# Shaping a minibinder against Cmr5

The surface this binder covers is made of helices and adjoining loops, where hydrophobic side chains lie among polar groups and exposed backbone. It belongs to Cmr5, a CRISPR type III-B/RAMP module-associated protein from Gammaproteobacteria.

Target sequence: MQQTMQQQRAAYALNKVKTASTNPTINQKEYKSYASQLPAMIHTNGLGQAAAFFRAKKGTHLELYKVLSEWLCKDQQPYQGCKDLLEGITTKDLHHYRLAQAEAQMLMDWVKKFAKAYMTGDED

Starting binder sequence: MAEIFDSLSPRQQELFLDLLAWYEERIRSAEGEDRARMERARARFRENLREAGGDFEAFQHALLQLMIASGLAEEDGFEFSRKKTALMRAQ

The 91-residue binder meets the target through its helices 4 and 5. All structures and binding effects here are computed, and none has been tested by experiment. Each variant makes one change to the reference, meaning the best design so far, and is compared with it.

## Helix 4 and the target's T90

What does A69S, which adds a hydroxyl to helix 4, do? Predicted binding stays about the same, and the starting design remains the reference. The binder's A69 rests against the target's T90, while serine only grazes it, and binder L64 picks up a contact with target I89. Either the alanine contact matters little or the small shifts offset each other.

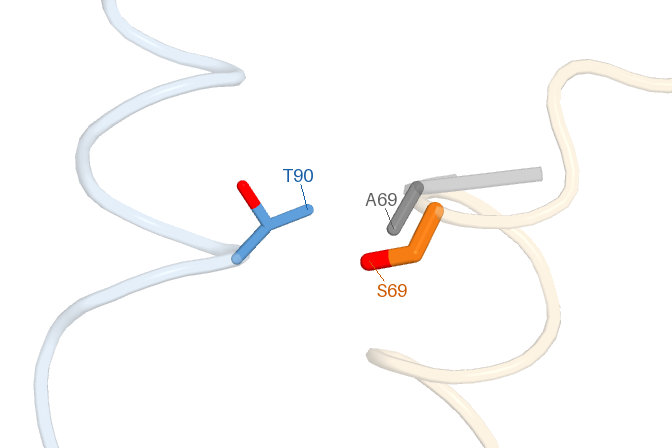
A69S beside the target's T90, with the old side chain in gray, the new one in orange and target residues in blue. These views use one predicted model apiece and draw its polar contacts as dashes; some don't hold up in repeat predictions, and the text doesn't count them.

How does histidine compare with glutamine in Q65H? It is predicted to bind worse. The binder's Q65 lies against target T90 and hydrogen-bonds to the target backbone at I89, T90 and K92. Histidine keeps only the interactions with T90, perhaps because a rigid ring cannot reach as a flexible amide does. Binder residues H61, I68 and A69 also lose some packing, although binder T85 gains a hydrogen bond to target Q49.

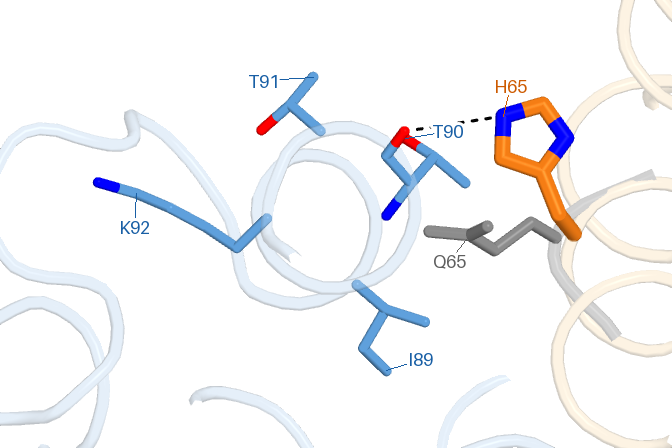
Q65H with the target's I89, T90, T91 and K92.

What happens when I68T puts a smaller, polar residue in helix 4? Computed binding drops sharply. The binder's I68 fits against G48, L86 and T90 of the target, whereas the variant has no reliable placement from which to read contacts. Threonine keeps the branched shape, so the likely cause is lost hydrophobic bulk, together with a hydroxyl in a largely nonpolar spot.

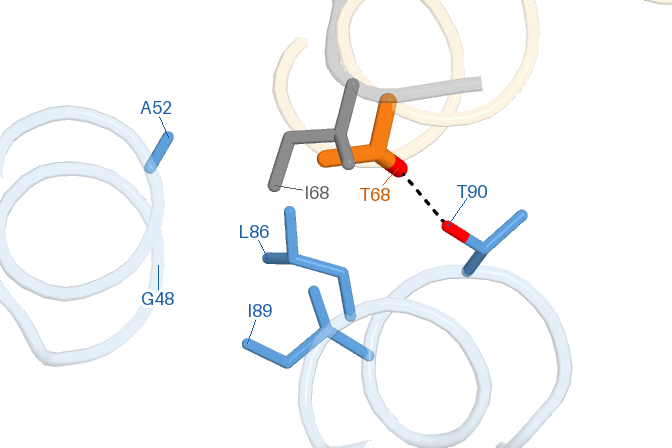
I68T among the target's G48, A52, L86, I89 and T90.

## Facing the target's G48 and Q49

On helix 5, what comes of S81Y? Predicted binding is much weaker. The binder's S81 hydrogen-bonds to the target's Q49, and with tyrosine the arrangement of the complex becomes uncertain. Both residues carry a hydroxyl, but tyrosine holds it at the far end of a large ring, which probably overshoots the partner and crowds the interface.

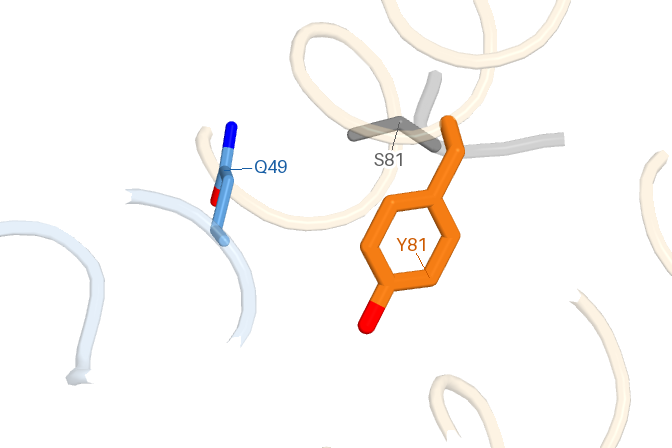
S81Y next to the target's Q49.

Back on helix 4, how does L64Y fare? It comes out far behind in the prediction. The binder's L64 sits against target G48 and Y97, and the variant finds no dependable fit. Glycine has no side chain, so leucine can approach the target's helix closely there. A longer, rigid tyrosine may simply lack room.

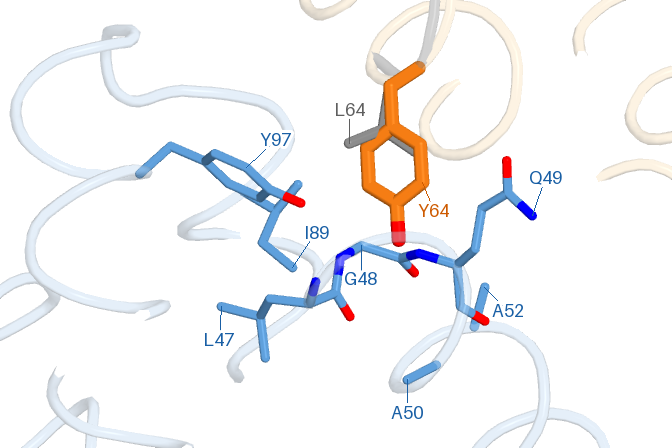
L64Y overlaid on the reference complex, near target residues including G48, Q49, I89 and Y97.

## Around the target's L94 and F53

What does an added negative charge, A58E, do early in helix 4? Predicted binding is stronger, and this variant becomes the reference. The binder's A58 hardly reaches the target's L94, while glutamate packs against it. No salt bridge appears, so any direct benefit may come from the longer side chain, whose carbon stem can lie along a hydrophobic neighbor.

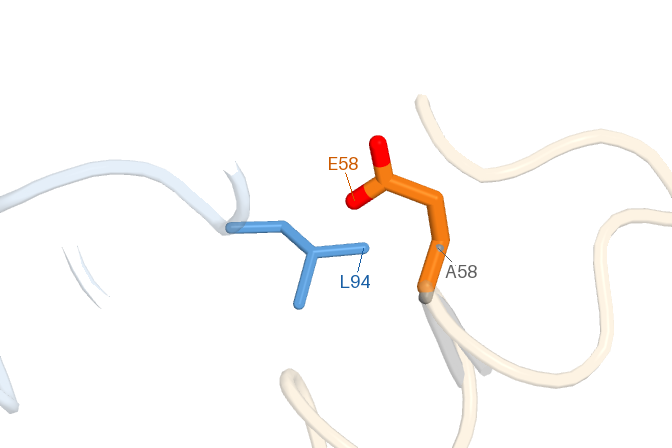
A58E beside the target's L94.

One position earlier, what is the effect of E57W? The change is predicted to be deleterious. The binder's E57 both leans on target L94 and forms a salt bridge with target R98. Tryptophan only brushes these residues despite its size. The loss plausibly reflects giving up a charge pair without gaining close packing in return.

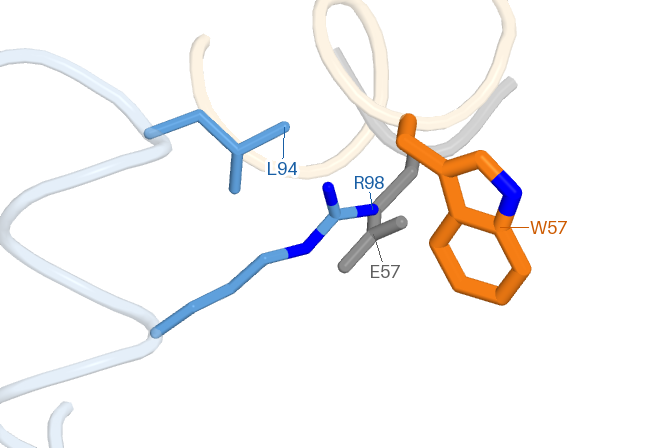
E57W with the target's L94 and R98.

What if H61N replaces a ring on helix 4 with a small amide? Computed binding goes down steeply. The binder's H61 lies across D93, L94 and Y97 of the target, but the asparagine variant cannot be placed with any certainty. Asparagine can still form hydrogen bonds, which suggests that what it lacks is the broad packing surface of the ring.

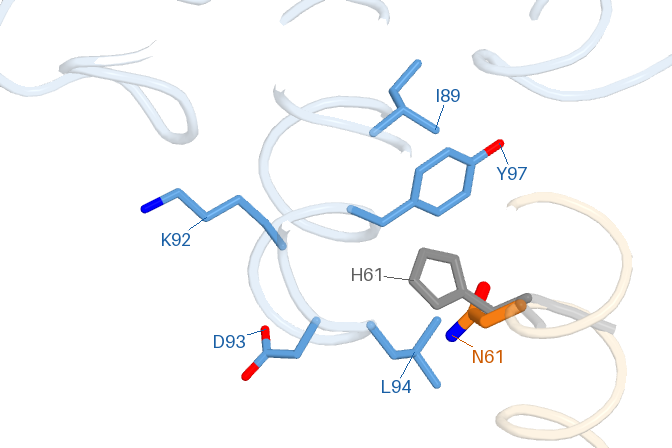
H61N overlaid on the reference complex, with the target's I89, K92, D93, L94 and Y97.

Over on helix 5, how does F78I compare? It is predicted to bind worse. In the reference, binder F78 meets target F53, one aromatic ring against another. Isoleucine makes no consistent contact with the target. It is also hydrophobic, but it appears too short to span the gap.

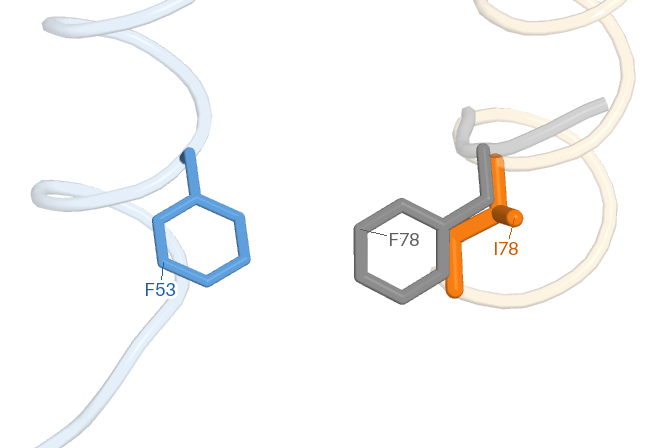
F78I near the target's F53.

## The helix 4 face, from the target's G48 to Y97

What happens when H61F exchanges one ring for another? The variant comes out ahead in the prediction, so the reference now carries A58E/H61F. The binder's F61 touches the same target residues as histidine did: D93, L94 and Y97. The contacts alone therefore do not explain the gain. A slightly larger, nonpolar ring may suit the leucine and tyrosine better, and it costs less to remove from water.

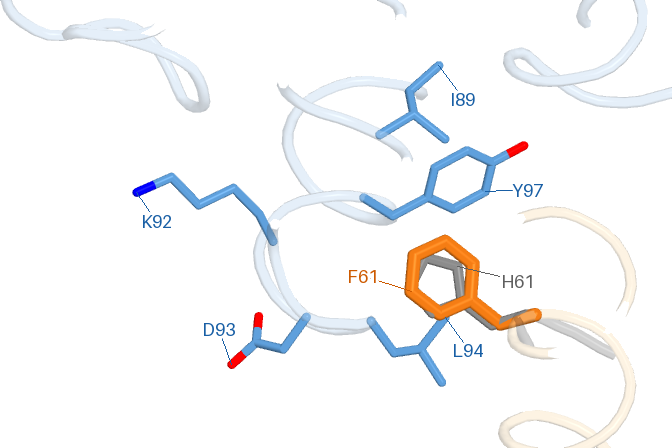
H61F among the target's I89, K92, D93, L94 and Y97.

Does moving a side-chain branch, as in L64I, make a difference? The change is predicted to be neutral, and the reference keeps leucine. Where binder L64 packs against target G48 and Y97, isoleucine only skims those residues and I89. Meanwhile, binder F78 gains contact with target F53, which it lacks in the current reference, and binder S81 loses its hydrogen bond to target Q49. These shifts may roughly cancel.

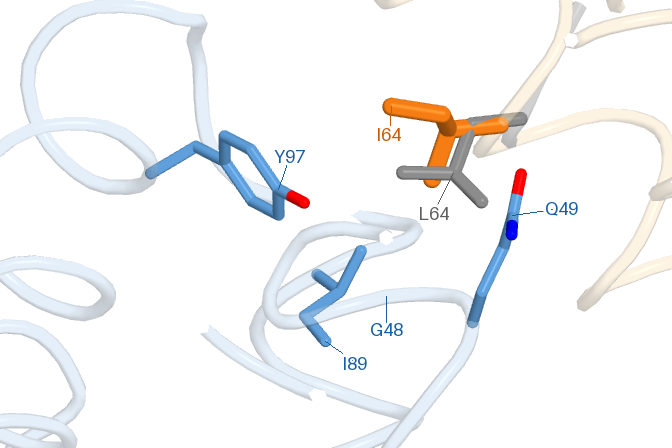
L64I with the target's G48, Q49, I89 and Y97.

How does an aliphatic side chain perform in F61L? Predicted binding is weaker. Leucine retains the contacts with target L94 and Y97 but loses the one that phenylalanine makes with D93. Hydrophobicity seems to be only part of the requirement, with a flat ring covering more of this surface.

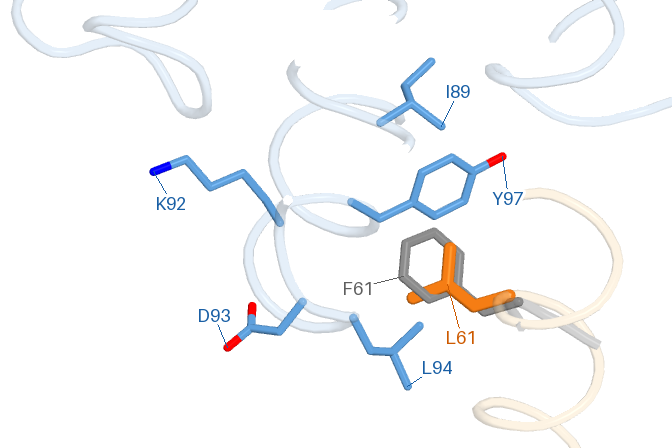
F61L among the target's I89, K92, D93, L94 and Y97.

What follows when E58M removes a charge but keeps a long side chain? Computed binding is essentially unchanged, and glutamate stays. Methionine makes only glancing contact with target L94, against which binder E58 packs. Neither the negative charge nor that close contact looks essential here.

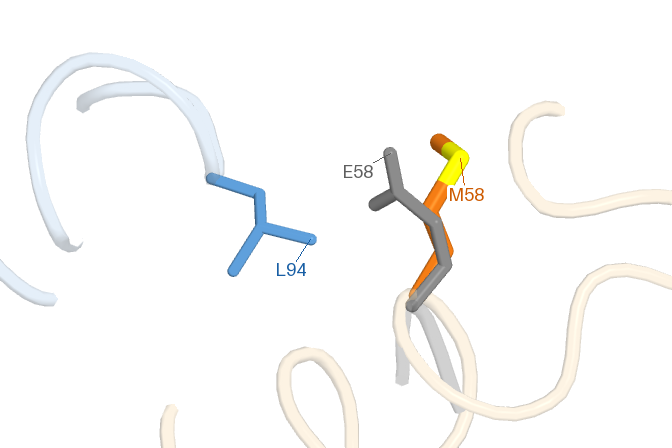
E58M beside the target's L94.

With F61 now in the binder, what does L64Y do? It is again predicted to bind far worse. Leucine's fit against target G48 and Y97 gives way to a complex with no well-defined arrangement. Seeing this in both backgrounds supports the inference that the space accepts a residue the size of leucine or isoleucine but is too tight for tyrosine.

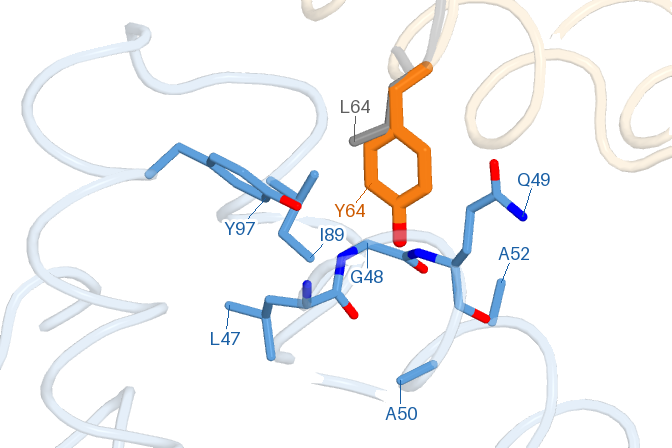
L64Y overlaid on the A58E/H61F reference complex, near target residues including G48, Q49, I89 and Y97.

What is the result of Q65D, which brings in a shorter, acidic side chain? The change is predicted to be strongly deleterious. In this reference, binder Q65 hydrogen-bonds to the target backbone at I89 and K92 and rests on T90. The variant yields no trustworthy bound structure. Aspartate has less reach and cannot normally donate hydrogen bonds, so it may leave an unpaired charge near backbone oxygens.

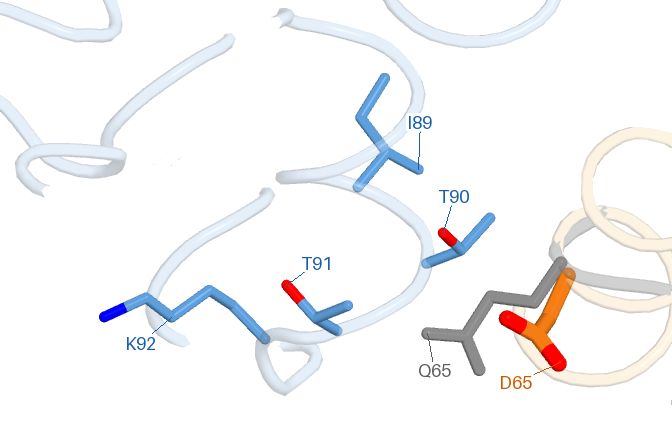
Q65D with the target's I89, T90, T91 and K92.

What about reversing a charge with E58K? The variant comes out about level in the prediction, so the reference keeps E58. Lysine has only slight contact with target L94, looser than glutamate's. Since acidic, neutral and basic residues perform alike, glutamate's advantage over alanine may have to do with length, though the contacts do not settle why.

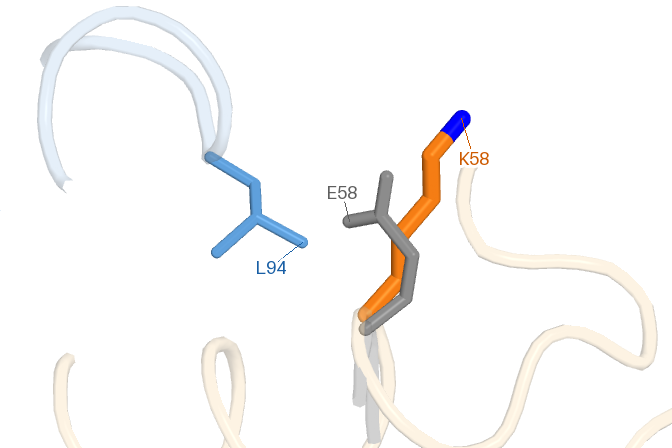
E58K beside the target's L94.

How does Q65M, a nonpolar replacement of similar length, turn out? Computed binding goes down. Methionine preserves the packing against target T90 but loses the hydrogen bonds to the backbone of I89 and K92. Taken with histidine and aspartate, this suggests that the position needs both glutamine's reach and its hydrogen-bonding amide.

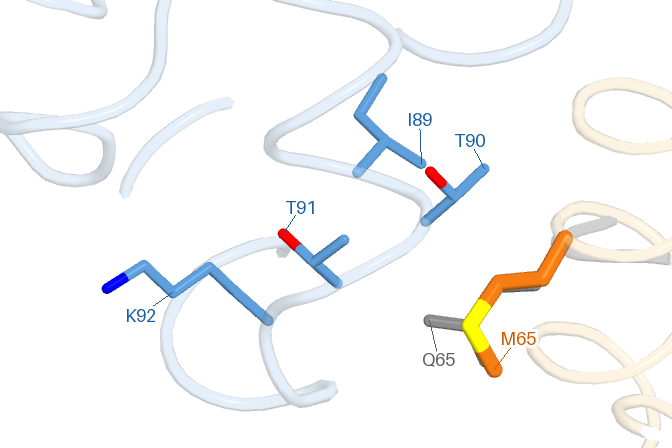
Q65M with the target's I89, T90, T91 and K92.

What does F61I do, with a side chain that branches next to the backbone? Predicted binding is far weaker. The binder's F61 covers target D93, L94 and Y97, while the isoleucine variant has no clear position on the target. The penalty exceeds leucine's, possibly because isoleucine both lacks the ring and puts its bulk close to the helix, where it is harder to accommodate.

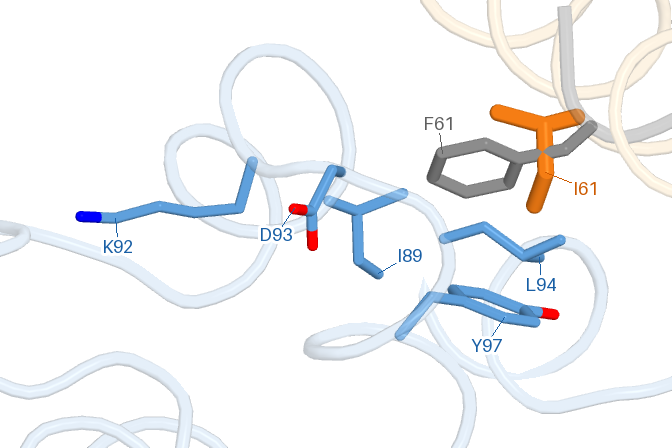
F61I among the target's I89, K92, D93, L94 and Y97.

## Helix 5 opposite the target's A52 and F53

What happens when G77L adds a side chain to helix 5? The variant is predicted to bind better and becomes the reference. The binder's G77 has no lasting contact with the target, whereas leucine settles against A52 and F53. Binder F78 and S81 also gain packing against target F53. Leucine probably fills an empty hydrophobic space, and replacing a flexible glycine may steady the helix as well.

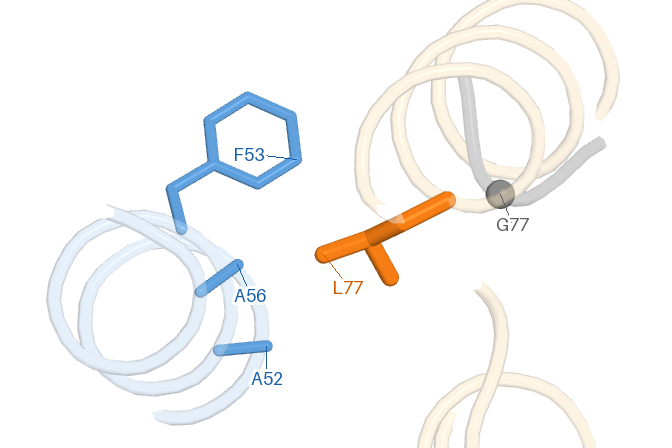
G77L with the target's A52, F53 and A56.

## The whole interface

The best design overall carries A58E/H61F/G77L. Its predicted binding is much stronger than that of the starting design, and its modeled interface is well defined.

Final binder sequence: MAEIFDSLSPRQQELFLDLLAWYEERIRSAEGEDRARMERARARFRENLREAGGDFEEFQFALLQLMIASGLAEEDLFEFSRKKTALMRAQ

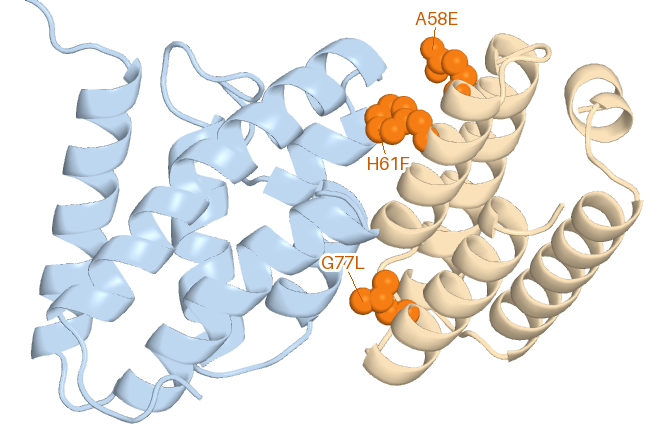
The final complex, with the target in pale blue, the binder in pale orange and the side chains that differ from the start as orange spheres.

The predictions favor an interface built around binder positions 61, 64, 65 and 68 on helix 4. Position 61 does best with a nonpolar aromatic ring over target D93, L94 and Y97. Position 64 suits leucine or isoleucine beside target G48, and position 68 favors hydrophobic isoleucine against target G48, L86, I89 and T90. At position 65, glutamine bonds to the target backbone and outperforms every replacement tried.

Around this core, the predictions favor glutamate at binder position 57, paired with target R98, while position 58 accepts long side chains of differing charge. On helix 5, they favor leucine at 77 against target A52 and F53, phenylalanine at 78 against target F53, and a small serine at 81 bonded to target Q49. Binder E74 also forms a salt bridge with target K57, although no variant tests its value.

For predicted binding, the changes to avoid are bulky tyrosine at binder position 64 or 81, loss of the ring at 61 or 78, polar threonine at 68, tryptophan at 57, and loss of the amide at 65, especially to a short acid.